Engineer: What surface of the target does the binder cover?

Analyst: Mostly a set of strands and their neighboring loops, where small polar side chains lie beside a few hydrophobic ones. The target is a T9SS type A sorting domain-containing protein from a Saprospiraceae bacterium. The 72-residue minibinder meets it mainly through its first and third helices.

Engineer: The target sequence is MDIPVFIDKKANLVGYQFTLKYDPSRLEFEGVEAGLSNVNLDNLGLSRSNDGYISFSWNSNKNIEFTESEAIFTLKFSALSQGQVSNVLQLNSIITSALAFSTEAEDMDISLGFRNSKGVIESNSGLILYQNQPNPFSDFTTIGFELSQAAPATLTIYDLNSKVLFKSDLKAVKGYNSIEIANAQLGVTGVLFYQIDAAGFTATKRMIVIK

The starting binder is VTADDLHDAIELLRRLIFDDDASDDDFDDVYDYAMDLLDAADDDDDDDDPRYRFFKAMFALFLRVRRRRRRR

This is the structural model for those sequences.
């Protein structure tokens, strides 16, 4: 299974870095193929691949022109179960911050693109759900998420028995969104799950409420 | 400080960051190299250079990894 990675707008880059998170029970990492950047296994940190984390860092002593229509590299995975790849892959900054370094004045974002059976390029996810901060929390926490487009979003918080404790609808914007949750709104302690549904995507994470 | 110097420094930092088996002595040697490079670049308006910004980002990550390994 080949998964091309794309920049989201034209740029002249000298380097980029990010963390790839995947579900190692659903996908097995097989390697990387160079694209506009000449990345190879030496550009990857694989020590946490059993936990589903791969770090990427690539740099050049030349300025490289990147376009949205050509992959910067291609990830090679074997699927261990059925499902949409975009549901099991995300970019984040956990190990290596997700940044691109350009000759323009501003650093740039990196997005994953997926080719479907028609060869149409899609971003890897329309939704990125972040771990709540603080976690664990006693008074309040902030839940952050990112969307590739503005859309209605629903936050659902539930316990281990799937009992819904909190549900809220909001008009989410393109880019970063956040929601503050107070302990008083939940009325329980222990392990809870929070879920965002937006733009046809769903993501879920765990949080811990303490007294 | 040249583009090749920064490129080489980023690669050296990356190699150590991604190497679980690197020793504290390896980290100390690379730390000294990176600090010498920072000192050499201090007065040249290198902050506008994207390779220098990348080098600093990698050095920050290197320092975090080095701190974590010393706690083991």
């Amino acid at each position: 299974m080949d998964i091309p990675v794309f920049i989201d707008k034209k740029a002249n880059l000298v380097g980029y870095q990010f963390t790839l998170k995947y579900d190692p029970s659903r996908l097995e990492f097989e390697g990387v193929e160079a694209g506009l950047s000449n990345v190879n296994l030496d550009n990857l940190g694989l020590s946490r691949s059993n936990d589903g984390y791969i770090s990427f860092s690539w740099n050049s002593n030349k300025n490289i022109e990147f376009t949205e229509s050509e992959a910067i590299f291609t990830l090679k995975f074997s699927a261990l179960s059925q499902g949409q790849v975009s549901n099991v892959l995300q970019l984040n900054s956990i190990i290596t911050s997700a940044l691109a370094f350009s000759t323009e004045a501003e650093d740039m974002d990196i997005s994953l693109g997926f080719r479907n059976s028609k060869g149409v390029i899609e971003s890897n996810s329309g939704l990125i759900l972040y771990q709540n901060q603080p976690n664990p929390f006693s008074d309040f926490t902030t839940i952050g998420f990112e969307l590739s487009q503005a859309a209605p979003a629903t936050l659902t918080i539930y316990d281990l028995n799937s009992k819904v404790l909190f549900k809220s609808d909001l008009k989410a914007v393109k880019g970063y969104n956040s929601i503050e949750i107070a302990n008083a709104q939940l009325g329980v302690t222990g392990v809870l799950f929070y879920q965002i549904d937006a733009a046809g995507f769903t993501a879920t994470k765990r949080m811990i409420v303490i007294k | 400080v040249t583009a090749d110097d920064l490129h080489d420094a980023i690669e050296l930092l990356r190699r150590l960051i991604f190497d679980d088996d690197a020793s504290d002595d390896d980290f100390d040697d690379v730390y000294d190299y990176a600090m010498d490079l920072l000192d050499a670049a201090d007065d040249d308006d290198d902050d506008d250079d994207p390779r220098y910004r990348f080098f600093k980002a990698m050095f920050a990550l290197f320092l975090r990894v080095r701190r974590r390994r010393r706690r083991r």

How should I read the comparisons?

Analyst: Every structure here, and every gain, loss or lack of change, is a computational estimate and not a measurement. Each trial mutates the reference, meaning the best binder so far.

Engineer: The first trial is p.Arg14Ser, in helix 1. What happens?

Analyst: Predicted affinity falls. Binder Arg14 lies against target Asn43 and Ser57, and hydrogen-bonds to Asn59 and the Ser57 backbone. The variant has no reliable docked structure, but serine is probably too short to span those partners.

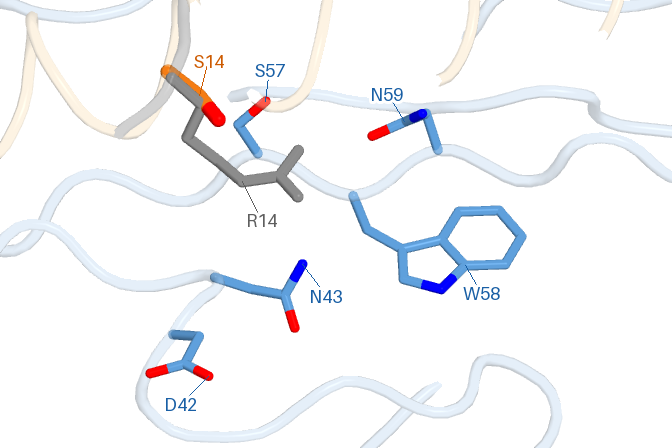
The p.Arg14Ser site overlaid on the earlier pose near target Asn43, Ser57 and Asn59, with the old side chain gray, the new one orange and target residues blue. Only one of the repeated predictions is pictured each time, with dashes for its possible hydrogen bonds; only those that persist from model to model count as bonds in the text.

Engineer: What about p.His7Tyr/p.Phe54Trp?

Analyst: That is a large predicted loss, and the binder cannot be placed with confidence. In the reference, His7 in helix 1 rests along target Asn59, Ser60 and Asn61, while Phe54 in helix 3 covers target Gly15, Gln17, Trp58, Asn59 and Phe101. Both new rings are bigger and may crowd the interface, though neither can be blamed alone.

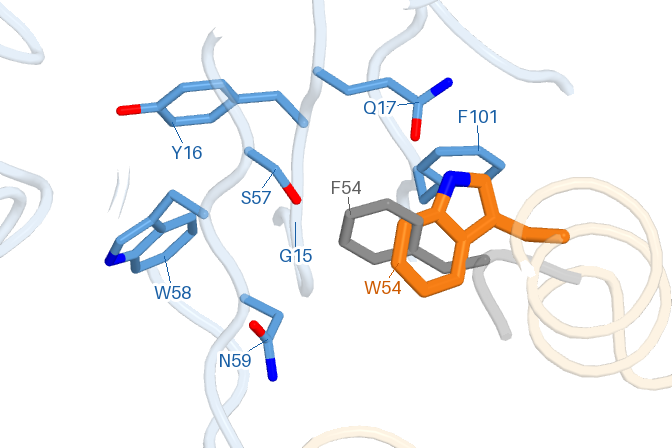
The p.Phe54Trp site overlaid on the earlier pose, with target Gly15, Gln17, Trp58, Asn59 and Phe101.

Engineer: And p.Arg14Ile/p.Pro50Ala/p.Arg53Glu?

Analyst: Predicted affinity is far lower, with no dependable binding mode. Isoleucine cannot make the side-chain hydrogen bonds of binder Arg14. In helix 3, Pro50 normally touches target Val14 and Ser102, and Arg53 leans on target Phe101 and forms a salt bridge with Asp107, which glutamate would be expected to repel. Any of these could contribute.

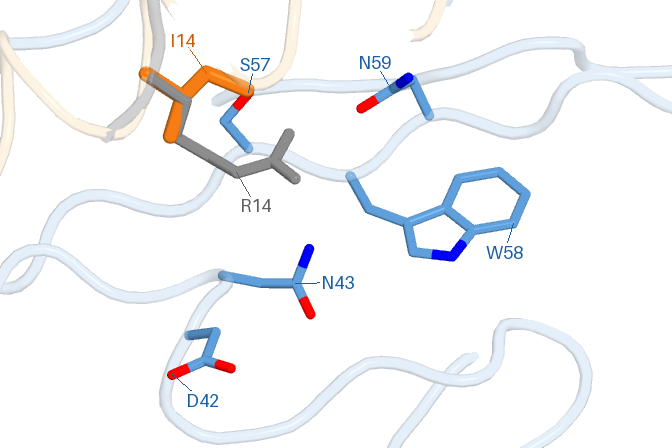
The p.Arg14Ile site overlaid on the earlier pose, with target Asn43, Ser57 and Asn59.

Engineer: How does p.Ala57Val, in helix 3, compare?

Analyst: It gives a predicted gain and becomes the reference. Alanine only grazes target Phe101, whereas valine nestles against both Leu99 and Phe101. Its extra methyl groups plausibly fill space beside this hydrophobic pair. Binder Phe18 also picks up contact with target Thr96.

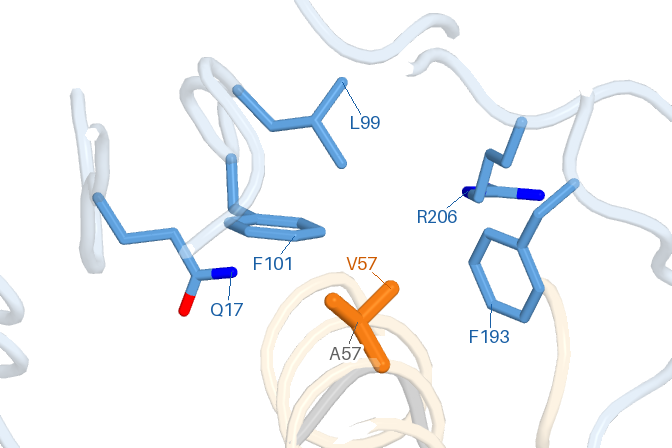
The p.Ala57Val site with the old binder overlaid on the new pose, near target Leu99 and Phe101.

Engineer: What does p.Met58Lys, the next position along, do?

Analyst: It is computed to be strongly unfavorable. Binder Met58 makes only slight contact with target Gln17 and Ser57, and the lysine variant yields no trustworthy complex. Burying a charge can be costly, but such light contacts do not explain a loss this size.

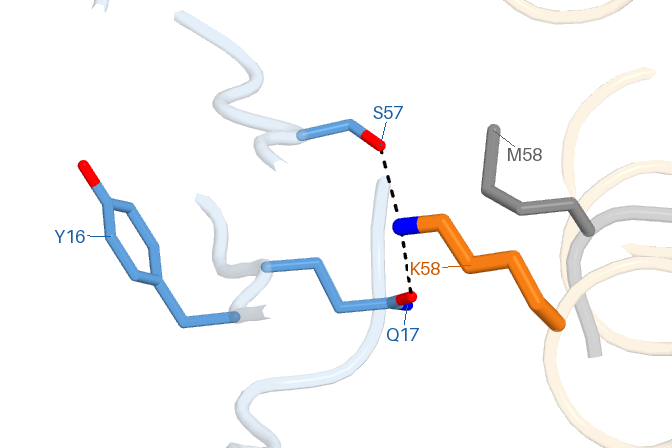
The p.Met58Lys site with target Tyr16, Gln17 and Ser57.

Engineer: Then p.Ala3Leu, near the start of helix 1?

Analyst: Predicted affinity drops sharply. Binder Ala3 just brushes target Asn61, which hydrogen-bonds to binder Asp4. Leucine might be too bulky for this polar edge, but with the variant's placement uncertain, that is only a guess.

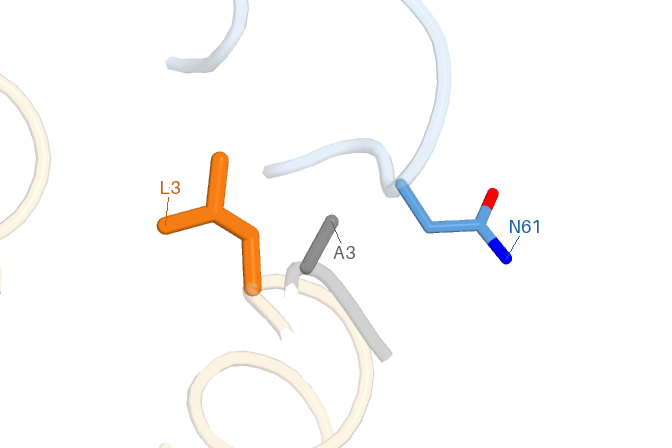
The p.Ala3Leu site overlaid on the earlier pose, beside target Asn61.

Engineer: How does p.Phe54Asp fare?

Analyst: It scores far below the reference in predicted affinity, and no convincing complex emerges. Binder Phe54 spreads across the strands around target Gly15, where the lack of a side chain leaves room for a ring, and also meets Phe101. Aspartate likely gives up that coverage while putting a charge in a sheltered spot.

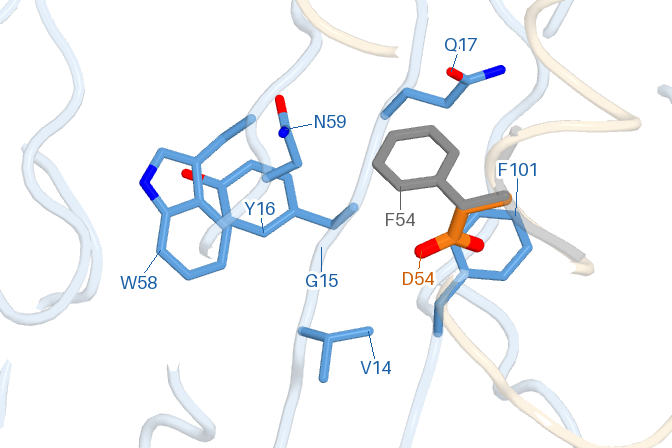
The p.Phe54Asp site overlaid on the earlier pose, with target Gly15, Gln17, Trp58, Asn59 and Phe101.

Engineer: Next is p.Glu11Thr/p.Arg67Glu, in helices 1 and 3.

Analyst: Predicted affinity rises, and both mutations are carried forward. Binder Glu11 hardly reaches target Asn59, but Thr11 hydrogen-bonds to it. Arg67 skims target Ser162, while Glu67 has no lasting contact. Binder Arg51 also loses its hydrogen bonds to target Asn63 and the Lys62 backbone. A short hydroxyl side chain seems to suit Asn59, though the pair shares the credit.

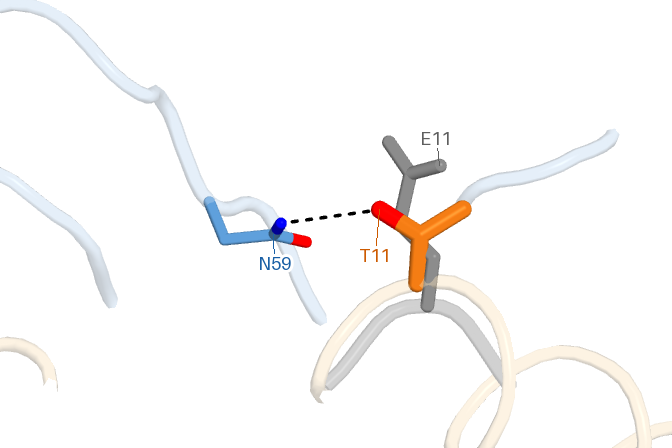
The p.Glu11Thr site beside target Asn59.

Engineer: What comes of p.Arg51Asn/p.Met58Lys, both in helix 3?

Analyst: A large predicted loss, without a credible docking arrangement. Binder Arg51 lies against target Val14 and Asn61 and hydrogen-bonds to the backbone of Ser60 and Asn61. Asparagine may fall short of them. However, Lys58 alone already gives a large predicted loss in an earlier reference, so this says little about Asn51.

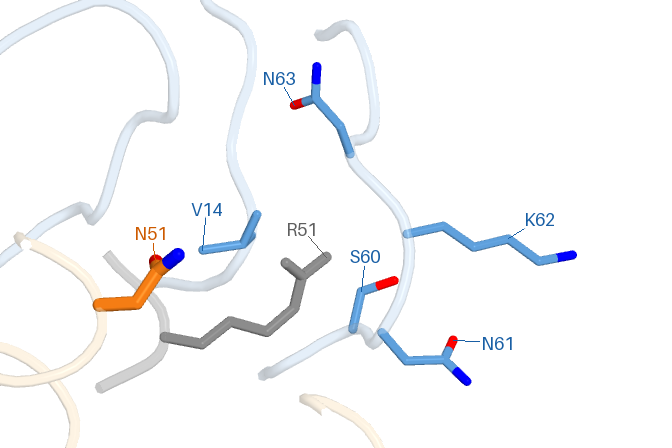
The p.Arg51Asn site overlaid on the earlier pose, with target Val14, Ser60 and Asn61.

Engineer: And p.Phe18Ala, in helix 1?

Analyst: Predicted affinity is lower. The binder's ring covers target Asn43, Leu44, Gly45, Ser55, Ser57 and Thr96, whereas alanine keeps only faint contact with Leu44 and Gly45. Binder Phe54 also loses touch with target Trp58, although Arg51 regains its bonds to target Lys62 and Asn63. This patch of mostly small residues appears to need a broad side chain over it.

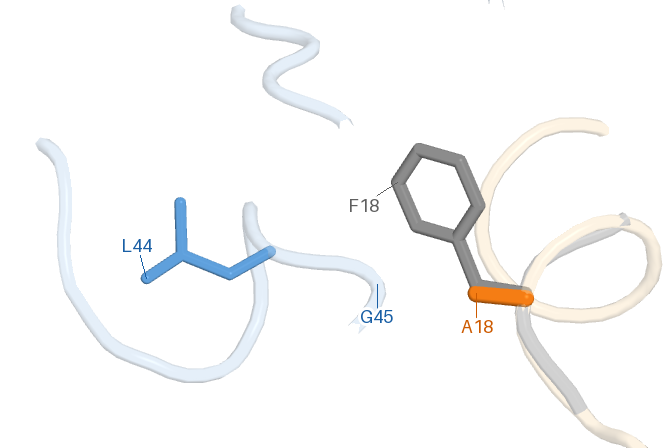
The p.Phe18Ala site with the old binder overlaid on the new pose, near target Leu44 and Gly45.

Engineer: What is the result for p.Leu6Tyr/p.Leu61Gln?

Analyst: The pair is computed to be favorable and makes the new reference. Binder position 6, in helix 1, has no steady target contact with either side chain. In helix 3, Leu61 only skirts target Ile95 and Thr96, while Gln61 hydrogen-bonds to Thr96 and the Ile95 backbone. Binder Arg51 gains a bond to target Asn63, though Phe18 loses target Thr96 and Pro50 loses target Phe101. An amide plausibly suits the loop's polar groups, but Tyr6 could help indirectly.

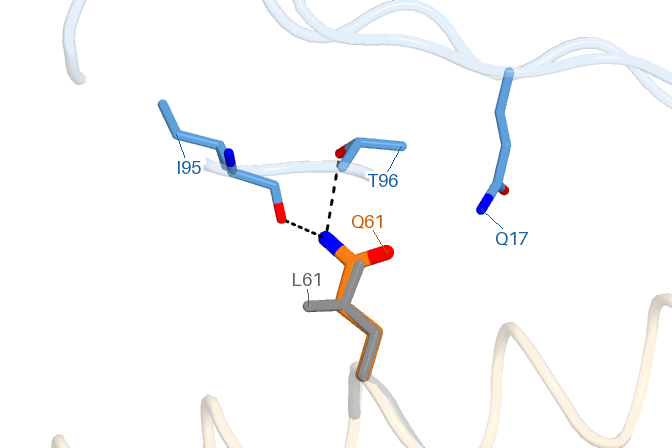
The p.Leu61Gln site with the old binder overlaid on the new pose, near target Gln17, Ile95 and Thr96.

Engineer: Now p.Arg51Gln/p.Lys56Arg/p.Met58Lys, all in helix 3.

Analyst: Predicted affinity is higher, so all three stay. Binder Gln51 keeps contact with target Val14 and the bond to the Ser60 backbone, but lets go of Asn61 and Asn63. Where Lys56 grazes target Leu160, Arg56 lies against it and hydrogen-bonds to Asn161. Lys58 now hydrogen-bonds to target Gln17 and Ser57. Elsewhere, binder Pro50 regains target Phe101, Arg53 shifts toward target Arg206, and Gln61 loses its bond to target Ile95.

Lysine at 58 therefore seems to depend on its surroundings. Its companions differ from those in the earlier attempts, and nearby Gln61 is now present, but no trial isolates what matters.

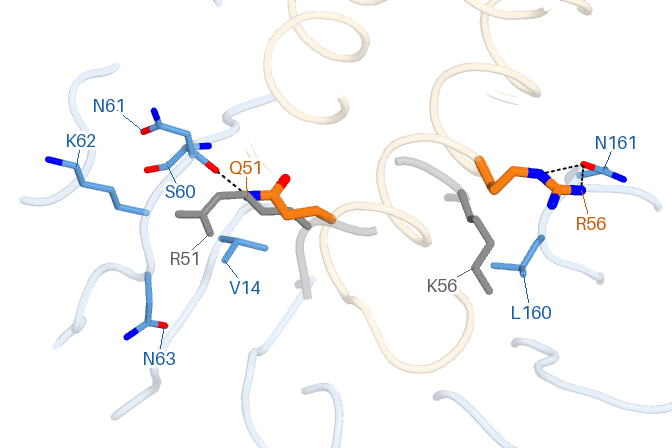
The p.Arg51Gln/p.Lys56Arg sites with target Val14, Ser60, Asn61, Leu160 and Asn161.

Engineer: How about p.Asp46Ala/p.Pro50Ala/p.Phe55Leu?

Analyst: This brings a predicted gain, and the reference takes on all three. Binder positions 46, in a loop, and 55, in helix 3, have no persistent target contact before or after. Pro50 touches target Val14, Phe101, Ser102 and Thr103, while Ala50 keeps only Phe101. Binder Arg53 loses its salt bridge with target Asp107 but also moves away from the like charge of Arg206. That relief might help, yet the contacts do not clearly explain the result.

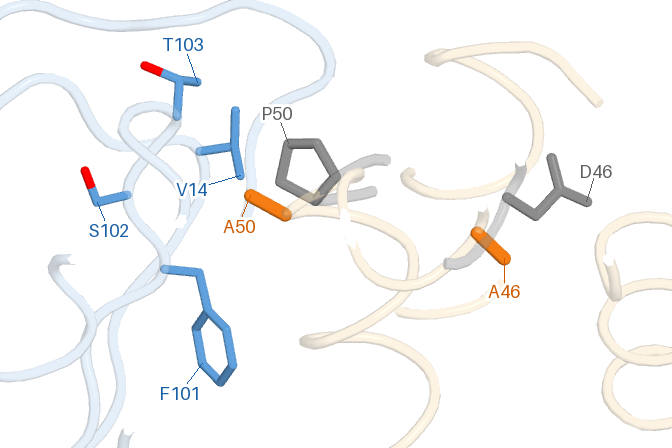
The p.Pro50Ala/p.Asp46Ala sites with target Val14, Phe101, Ser102 and Thr103.

Engineer: What does p.Arg15Asp/p.Phe54Asp give?

Analyst: A steep fall in predicted affinity, with the binder's position unresolved. By now binder Arg15, in helix 1, forms a salt bridge with target Asp42, so aspartate would set like charges together. The Phe54 ring also goes, which alone gives a large predicted loss earlier, so the cost at position 15 cannot be separated out.

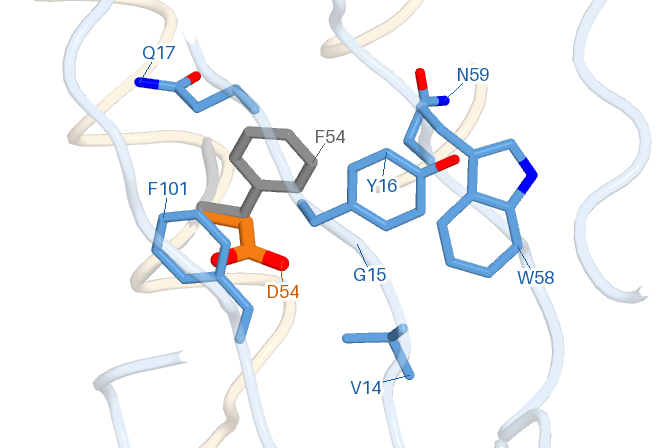
The p.Phe54Asp site overlaid on the earlier pose, with target Val14, Gly15, Gln17, Asn59 and Phe101.

Engineer: And p.His7Phe?

Analyst: It is computed to be unfavorable. Phenylalanine still rests along target Asn59, Ser60 and Asn61 and keeps the backbone hydrogen bond to Asn59. It lacks the side-chain bond that binder His7 makes to Asn59 in this reference, which suggests that histidine offers a well-placed ring nitrogen as well as a flat surface.

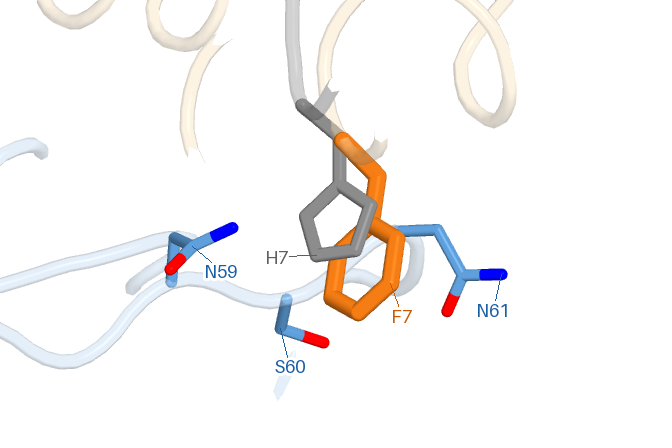
The p.His7Phe site with target Asn59, Ser60 and Asn61.

Engineer: Where does p.Ile10Leu/p.Arg14Lys/p.Arg53Ser land?

Analyst: Far below the reference in predicted affinity, with no reliable model of the complex. Binder Ile10, in helix 1, sits against target Asn59. Arg14 now links a salt bridge and backbone bond at target Asp42 with a hydrogen bond to Asn59. Arg53 lies on target Phe101 and Met108 and bonds to the Ser102 backbone. Lysine keeps the charge but lacks arginine's forked tip, serine lacks its reach, and leucine branches differently from isoleucine. Their separate effects are unknown.

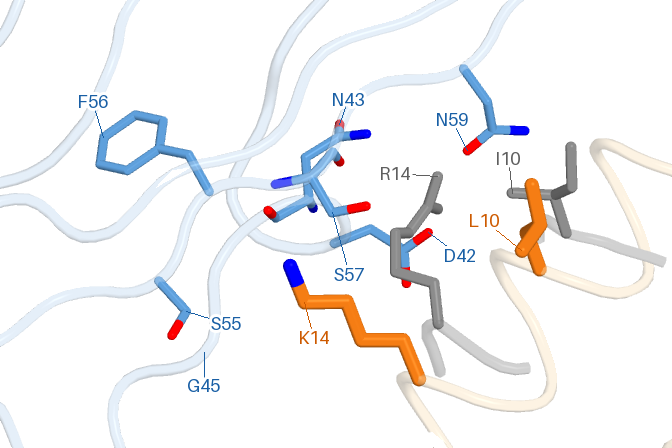
The p.Arg14Lys/p.Ile10Leu sites overlaid on the earlier pose, with target Asp42, Asn43, Ser57 and Asn59.

Engineer: What about p.Asp47Tyr/p.Arg53Glu/p.Lys58His?

Analyst: Predicted affinity falls. Binder loop position 47 trades a glancing contact with target Leu160 for one with Val191. Glu53 keeps target Phe101, adds Leu160 and forms a salt bridge with Arg206, but gives up Met108 and the Ser102 backbone. His58 bonds to target Ser57 but no longer to Gln17. Binder Arg64 gains a bond to target Ser162. The new interactions apparently do not make up for those lost.

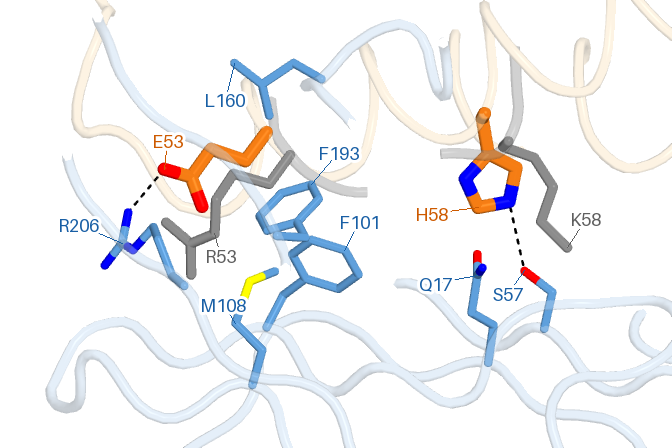
The p.Arg53Glu/p.Lys58His sites with target Gln17, Ser57, Phe101, Met108, Leu160 and Arg206.

Engineer: Which design is best overall?

Analyst: The reference produced by p.Asp46Ala/p.Pro50Ala/p.Phe55Leu, which also carries p.Leu6Tyr/p.Glu11Thr/p.Arg51Gln/p.Lys56Arg/p.Ala57Val/p.Met58Lys/p.Leu61Gln/p.Arg67Glu. Its predicted affinity is far higher than the starting binder's, and its interface is modelled with confidence.

Its sequence is VTADDYHDAITLLRRLIFDDDASDDDFDDVYDYAMDLLDAADDDDADDDAQYRFLRVKFAQFLRVRERRRRR

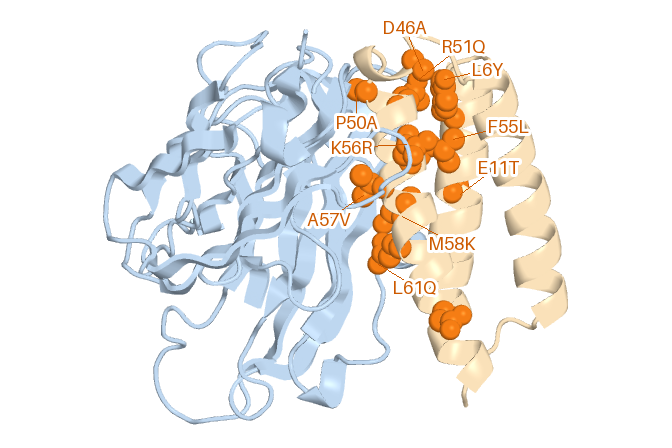
The whole final complex, with the target pale blue, the binder pale orange and side chains that differ from the start as orange spheres.

Engineer: So what does this target want from a binder?

Analyst: The predictions favor broad hydrophobic cover surrounded by well-placed polar groups. Binder Phe18 spreads over the patch around target Gly45, Phe54 over that around target Gly15, and Val57 fills in beside target Leu99 and Phe101. On helix 1, His7 and Arg14 hydrogen-bond to target Asn59, with Arg14 also reaching Asp42. Single mutations support each of these choices.

With less certainty, the predictions favor a hydroxyl at binder position 11, amides at 51 and 61, and arginines at 15, 53 and 56. Lysine at 58 can bond to target Gln17 and Ser57, but is favored only in combination with other changes. They argue against shortening Arg14, removing either phenylalanine ring, making position 7 nonpolar or putting leucine's bulk at position 3.